# Tuning a minibinder against a DUF4440 domain-containing protein

The surface this binder covers is a patch of aromatic and aliphatic side chains, bordered by a helix bearing polar and acidic residues and by several loops, one rich in glycine and proline. It belongs to a DUF4440 domain-containing protein from Sphingomonadales. All structures and binding effects described here are computed, and none is measured in a laboratory.

Target sequence, possibly one domain of the protein: MITALALLIAQSAAPAPAAIPPIETARETIAAQDSALFWAAFEGCDGDKVRRYLTDDFRMIHDVGGLVVESGDEFAQQIAQSCTDREEGGPQEGYLNRRLLVPGTRQVTPLGDWGVLERGGHTFHERRMRPAGTYDANDPGGPTWVQVGGARYIHVWRWMSEEGRFRLAESISVDHGAAPPYPPSLPEEGG

Starting helical minibinder, 65 residues: MESLEELAERVKRRVLFLVFFFGIGDFRDFIRSPRFRRWMRFYFSPREQRYLYRALREFFREVDR

Co-folded model of the target and the binder:
Amino acid sequence: MITALALLIAQSAAPAPAAIPPIETARETIAAQDSALFWAAFEGCDGDKVRRYLTDDFRMIHDVGGLVVESGDEFAQQIAQSCTDREEGGPQEGYLNRRLLVPGTRQVTPLGDWGVLERGGHTFHERRMRPAGTYDANDPGGPTWVQVGGARYIHVWRWMSEEGRFRLAESISVDHGAAPPYPPSLPEEGG
Amino acid sequence: MESLEELAERVKRRVLFLVFFFGIGDFRDFIRSPRFRRWMRFYFSPREQRYLYRALREFFREVDR
Repeated sequence: MITALALLIAQSAAPAPAAIPPIETARETIAAQDSALFWAAFEGCDGDKVRRYLTDDFRMIHDVGGLVVESGDEFAQQIAQSCTDREEGGPQEGYLNRRLLVPGTRQVTPLGDWGVLERGGHTFHERRMRPAGTYDANDPGGPTWVQVGGARYIHVWRWMSEEGRFRLAESISVDHGAAPPYPPSLPEEGG
Repeated sequence: MESLEELAERVKRRVLFLVFFFGIGDFRDFIRSPRFRRWMRFYFSPREQRYLYRALREFFREVDR
């Protein structure tokens, strides 16, 4: 035990940080991470999951609003507040929103040996209740998704070599508008 | 106890997040919406609401320059 443990410690003395994966692997990883992050930030509403994808010094920059999130903790806290507000009895009880990638727009390119740049388009949706009879007397009504916005995004994913994983360090959103001209979302759920 | 100025800063940060991150299209439409008015009534007294709405209108005038 002690000899084996001492040998393991000696053999593991300051192992080299993990190298960034090849771009083909990074693209797949980032696609999965972006989807999981935005699910947790929107429909899945989970601030703790959101936090795991962010660097401590994360920043979110909006072309109209400027610096809208100043840290990973702030982003997660803002999501957690949204989740609390949706609970039974809260001021946003039952609120549900969704972020969807515009299909075919995600591009991931290397940033030296320290990260990757992800670009794409995404749309934002709210669930609303269509009244019965809206289209005709036989329309039962029910839940429907309404697009409320859209943007192009730029994400800087930093390679955290000590952890062997990517974390989002910067999120920049551009081309926002009151009625953005994005195509309808595809039928795939989540983003 | 949080001062009115500190409260306004926290609420501005909240509104920035809701409008821009969730991709809501227009600040004026959002802060006038029933959803946002319900949120304001839920958390704040009428006096606080008057102060906060003034602060928000001033802030968004600067953003919309």

Each mutant is built on and compared with the parent sequence, the best design up to that point. Mutations are always in the binder.

## Mutant 1

Arg14→Lys with Tyr43→Gln is far inferior by the score. Arg14, on the binder's first helix, hydrogen-bonds to target Gln78 and Ser82, lies against Gln81 and forms a salt bridge with Asp85. Lysine keeps the charge but only a bond to Gln78, plausibly because it lacks arginine's broad, forked tip. On the third helix, Gln43 loses tyrosine's bonds to target Gln81 and Asp85 and its contact with Pro91.

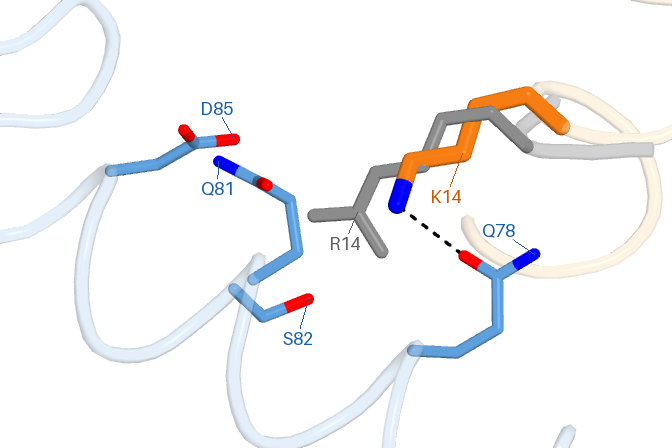
Arg14→Lys, with the old side chain gray, the new one orange, and target Gln78, Ser82 and Asp85 blue. In every panel, a dashed line is a polar contact in that particular model; the discussion ignores those that don't recur across predictions.

## Mutant 2

Arg13→Ile and Phe17→His, both on the first helix, are expected to reduce affinity sharply. Isoleucine cannot reproduce arginine's salt bridges to target Glu70 and Glu74 or its bonds to the Leu67 and Val68 backbone. Phe17 covers target Val69, Phe75, Gln78 and Ile79, while the smaller, more polar histidine keeps only Gln78.

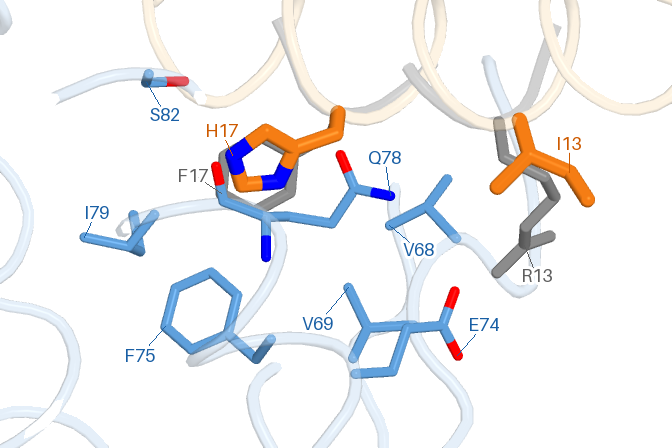
Arg13→Ile and Phe17→His near target Val69, Glu74, Phe75 and Gln78.

## Mutant 3

With Arg14→Asp and Tyr43→His, the design is much less likely to bind, by the model. Both new residues merely graze the target, and both links to its Asp85 disappear. Aspartate is short and may also be repelled by that acid.

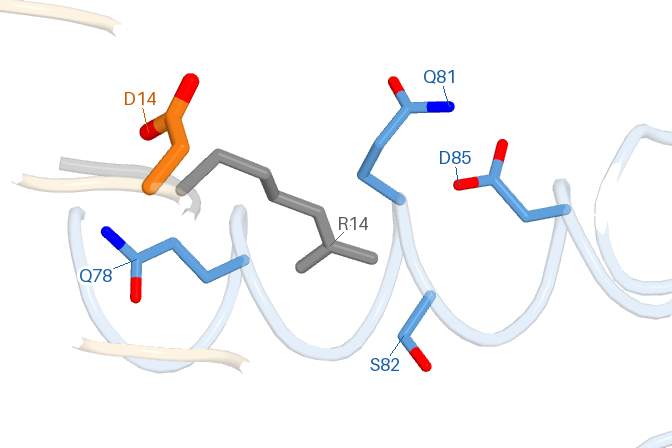
Arg14→Asp beside target Gln78, Ser82 and Asp85.

## Mutant 4

Phe20→Leu plus Phe42→Leu is inferior by the score. Leu20, on the first helix, retains target His62 and Val64 but loses Gly65 and Val68. Leu42, on the third, keeps target Pro91 but no longer covers Gly90. Either loss could be responsible.

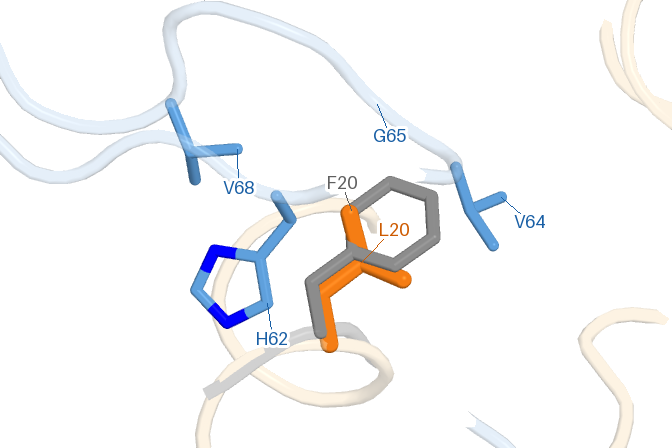
Phe20→Leu with target His62, Val64, Gly65 and Val68.

## Mutant 5

Combining Phe17→Gln, Arg35→Val and Arg38→Leu is expected to reduce affinity greatly. The binder cannot be placed reliably, so only the old contacts offer clues. Besides Phe17's hydrophobic ring, it gives up two third-helix arginines: Arg35, which pairs with target Glu126, and Arg38, which bonds to the target's Pro91 backbone.

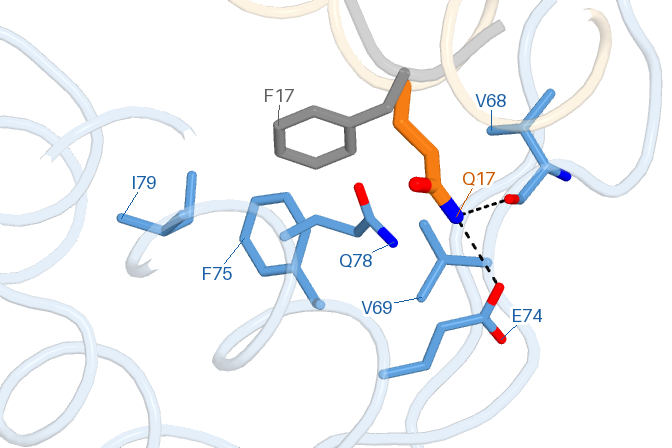
Phe17→Gln among target Val69, Phe75, Gln78 and Ile79.

## Mutant 6

The mutant carrying Phe20→Ala, Phe42→Ala and Tyr43→Phe is markedly inferior by the score. Ala20 touches only target His62, and Ala42 only Pro91. Phe43 still meets that proline but lacks the hydroxyl that bonds to target Gln81 and Asp85. The costs of lost packing and lost hydrogen bonds cannot be separated here.

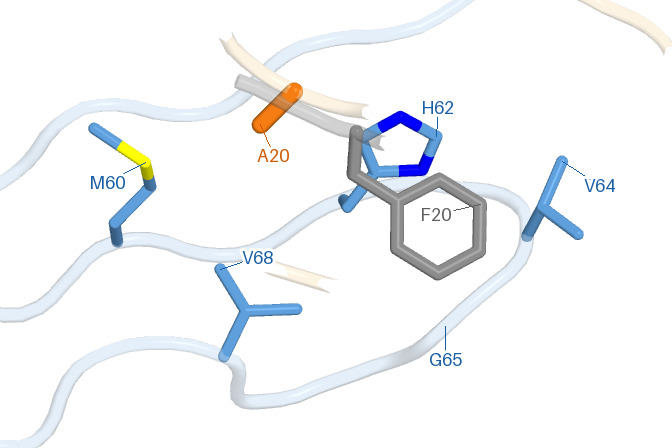
Phe20→Ala near target His62, Val64 and Val68.

## Mutant 7

Phe21→Leu and Tyr43→Trp make binding less likely, by the model. Phe21 reaches from the first helix into a hydrophobic pocket of target Phe38, Ala41, Phe42, Met60, Phe75 and Ile79. Of these, leucine meets only Phe42 and Met60, so it probably underfills the space. Trp43 is aromatic but fails to reproduce tyrosine's hydrogen bonds.

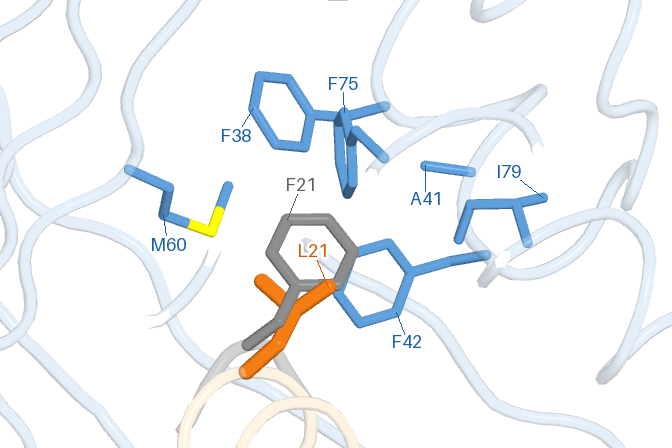
Phe21→Leu among target Phe38, Phe42, Met60 and Phe75.

## Mutant 8

Arg13→Thr with Phe20→Gln leaves predicted affinity essentially unchanged. Thr13 loses arginine's salt bridges and backbone bonds. Gln20 stays against target His62 and Val64, bonds to the Gly65 backbone and uses its own backbone to bond with target His176. These gains may offset the loss, or Arg13 may matter less than its contacts suggest. The parent sequence stays.

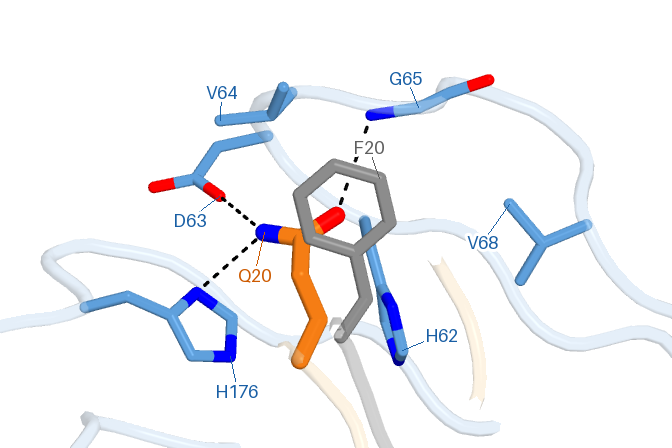
Phe20→Gln with target His62, Val64, Gly65 and His176.

## Mutant 9

Phe21→Ile, Phe22→Leu and Gly23→Thr together are far inferior by the score, and no dependable binding arrangement emerges. In the parent sequence, both rings contact target Phe42 and Ile79, which smaller side chains may cover poorly. Branched threonine could also strain the loop after the first helix.

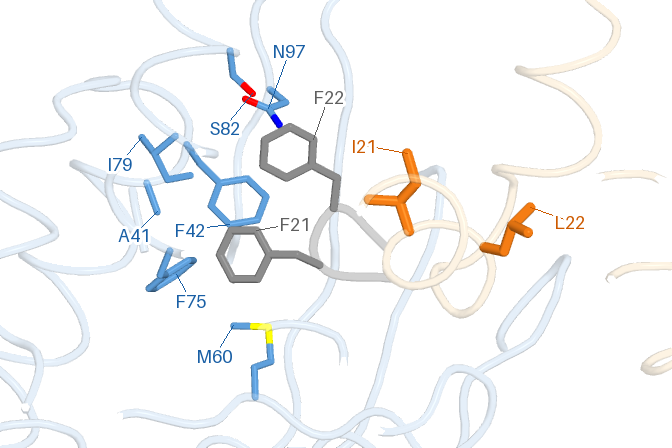
Phe21→Ile and Phe22→Leu, overlaid on the parent's pose, near target Phe42, Met60 and Ile79.

## Mutant 10

Phe20→Ser and Phe42→Tyr are expected to enhance affinity. Ser20 keeps contact with target His62 and Val68 and adds a bond from its backbone to His62, while binder Leu16 gains target Gly65. Tyr42 preserves the ring against target Gly90 and Pro91. A small polar residue may let the first helix settle more comfortably, but neither mutation is tested alone. Both enter the parent sequence.

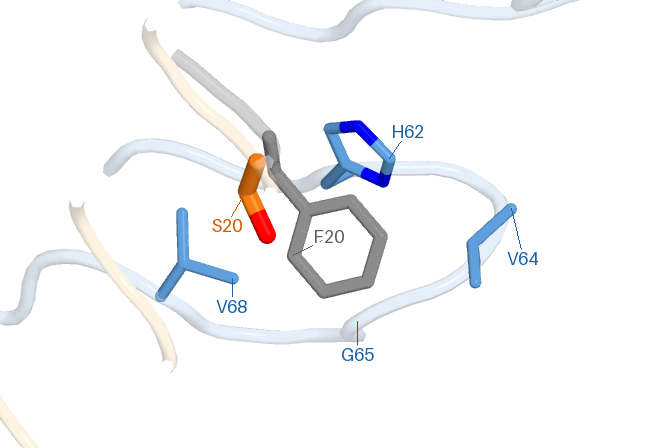
Phe20→Ser beside target His62, Gly65 and Val68.

## Mutant 11

Arg35→Asn with Tyr43→Thr is much less likely to bind than the new parent sequence, by the model. Asn35 keeps its backbone bond to target Gln92 but loses the packing against Gln92 and Tyr95 and the Glu126 salt bridge. Thr43 makes no lasting contact, apparently being too short to reach tyrosine's partners.

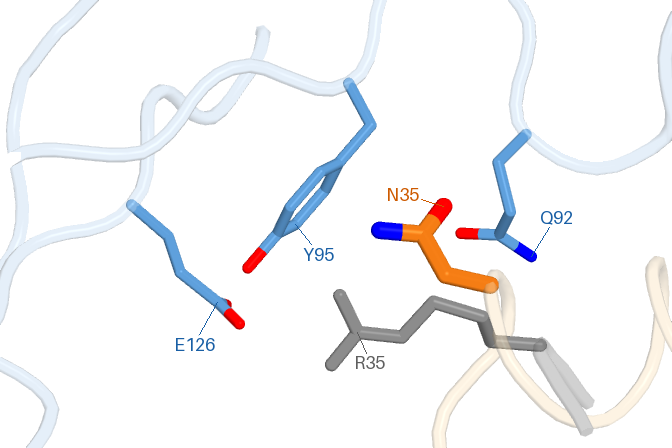
Arg35→Asn with target Gln92, Tyr95 and Glu126.

## Mutant 12

Introducing Phe27→Leu and Tyr42→Met is expected to reduce affinity. Leu27, on the second helix, loses target Val64. Met42 still covers target Gly90 and Pro91, but neighbouring binder Tyr43 loses its bond to target Gln81. A flat ring may support this region better than flexible methionine.

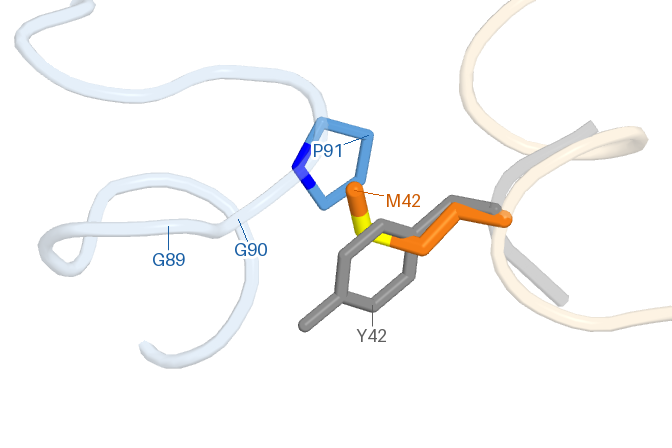
Tyr42→Met beside target Gly89, Gly90 and Pro91.

## Mutant 13

Leu16→Pro, Phe27→Glu and Arg35→Asn give a greatly inferior design by the score, with no trustworthy placement on the target. Proline removes the leucine that rests on target Gly65 and Val68 and, lacking a backbone NH, probably disrupts the first helix. Glutamate also puts a charge where a ring meets target Val64 in the parent sequence.

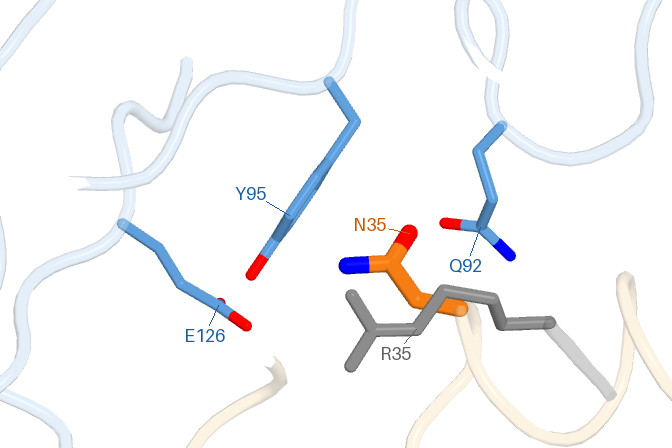
Arg35→Asn near target Gln92, Tyr95 and Glu126.

## Mutant 14

Lys12→Arg, Gly23→Asn and Val63→Leu together are superior by the score. In the binder's loop, Gly23 only brushes target Phe124, Val148 and Gly149, whereas asparagine has a side chain to lay against Phe124. Neither Arg12 on the first helix nor Leu63 on the fourth contacts the target steadily. Asn23 is thus the most visible explanation, although effects on the binder's fold could contribute. All three are carried forward.

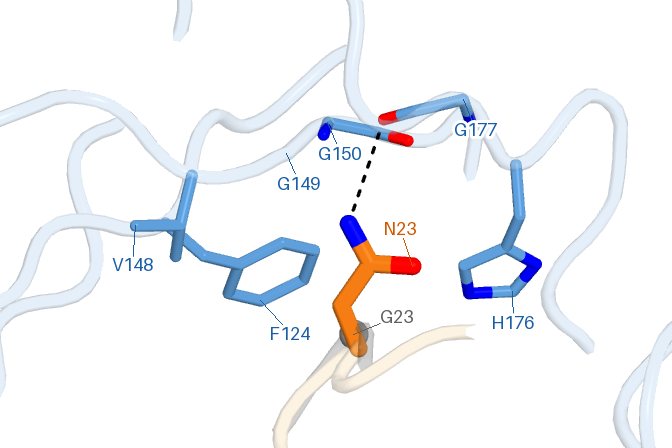
Gly23→Asn with target Phe124, Val148, Gly149 and His176.

## Mutant 15

Pairing Leu16→Pro with Arg35→Tyr makes binding far less likely, by the model, and the complex is too uncertain to read contacts from. Helix disruption by proline is again a reasonable suspect, though tyrosine also removes the charge that pairs with target Glu126.

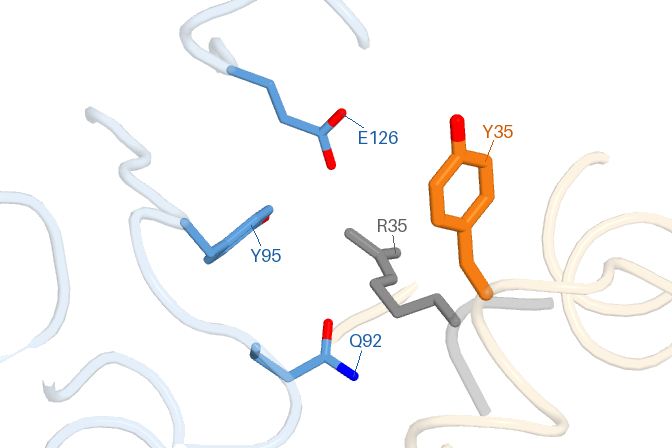
Arg35→Tyr, overlaid on the parent's pose, with target Gln92, Tyr95 and Glu126.

## Mutant 16

Phe22→Gln plus Arg35→Gln is about level by the score and is not kept. Gln22 trades target Phe42, Ile79 and Ser82 for Tyr95. Gln35 holds on to target Gln92 but loses Tyr95 and Glu126. Neither the old ring nor the salt bridge appears essential, at least in this combination.

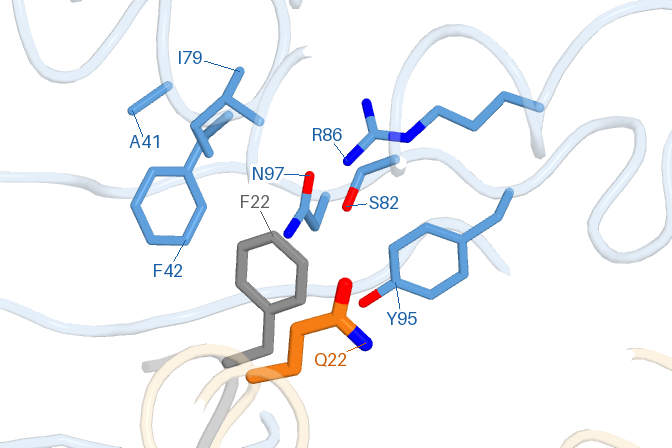
Phe22→Gln among target Phe42, Ile79, Ser82 and Tyr95.

## Mutant 17

Arg14→Asn and Tyr42→Asn are expected to reduce affinity substantially. Asn14 bonds to target Gln78 but loses Gln81, Ser82 and Asp85, again suggesting that this site needs arginine's reach and charged tip. Asn42 retains target Pro91 but leaves Gly90.

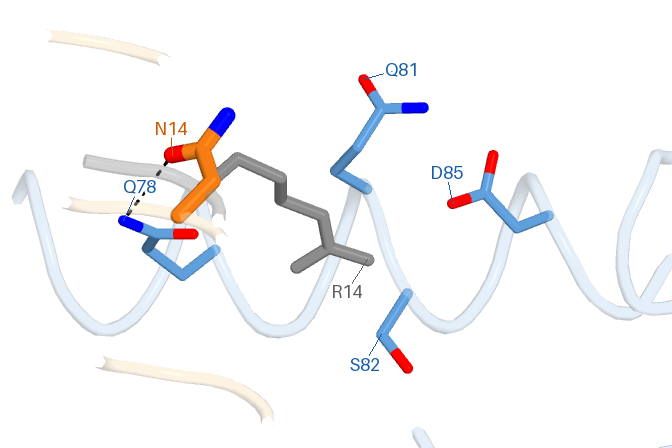
Arg14→Asn near target Gln78, Ser82 and Asp85.

## What this target wants from a binder

The best design is mutant 14, which is superior to the start by the score and has a confidently predicted interface. It carries Lys12→Arg, Phe20→Ser, Gly23→Asn, Phe42→Tyr and Val63→Leu.

Final sequence: MESLEELAERVRRRVLFLVSFFNIGDFRDFIRSPRFRRWMRYYFSPREQRYLYRALREFFRELDR

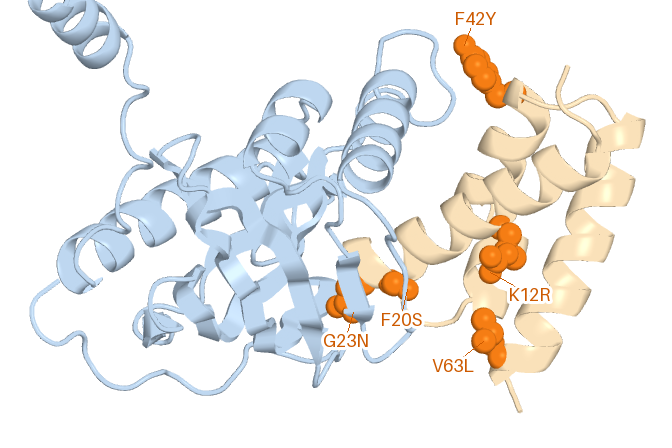
The final complex, with the target pale blue, the binder pale orange and side chains differing from the start as orange spheres.

Because mutations always come in groups, the preferences at single positions are inferences. The predictions favor phenylalanine at binder positions 17 and 21, filling the hydrophobic patch around target Phe75 and Ile79. They also favor binder Arg14 and Tyr43, whose long side chains converge on target Asp85, and an aromatic ring at binder position 42 over target Gly90 and Pro91. Binder Leu16 and Phe27 appear worth keeping against the target's loop valines.

Elsewhere in the binder, small polar residues suit positions 20 and 23, and positions 13, 22 and 35 accept neutral polar replacements in some combinations. The predictions argue against proline in the first helix, smaller or polar residues at positions 17 and 21, and any mutation that breaks the hydrogen bonds of Arg14 or Tyr43.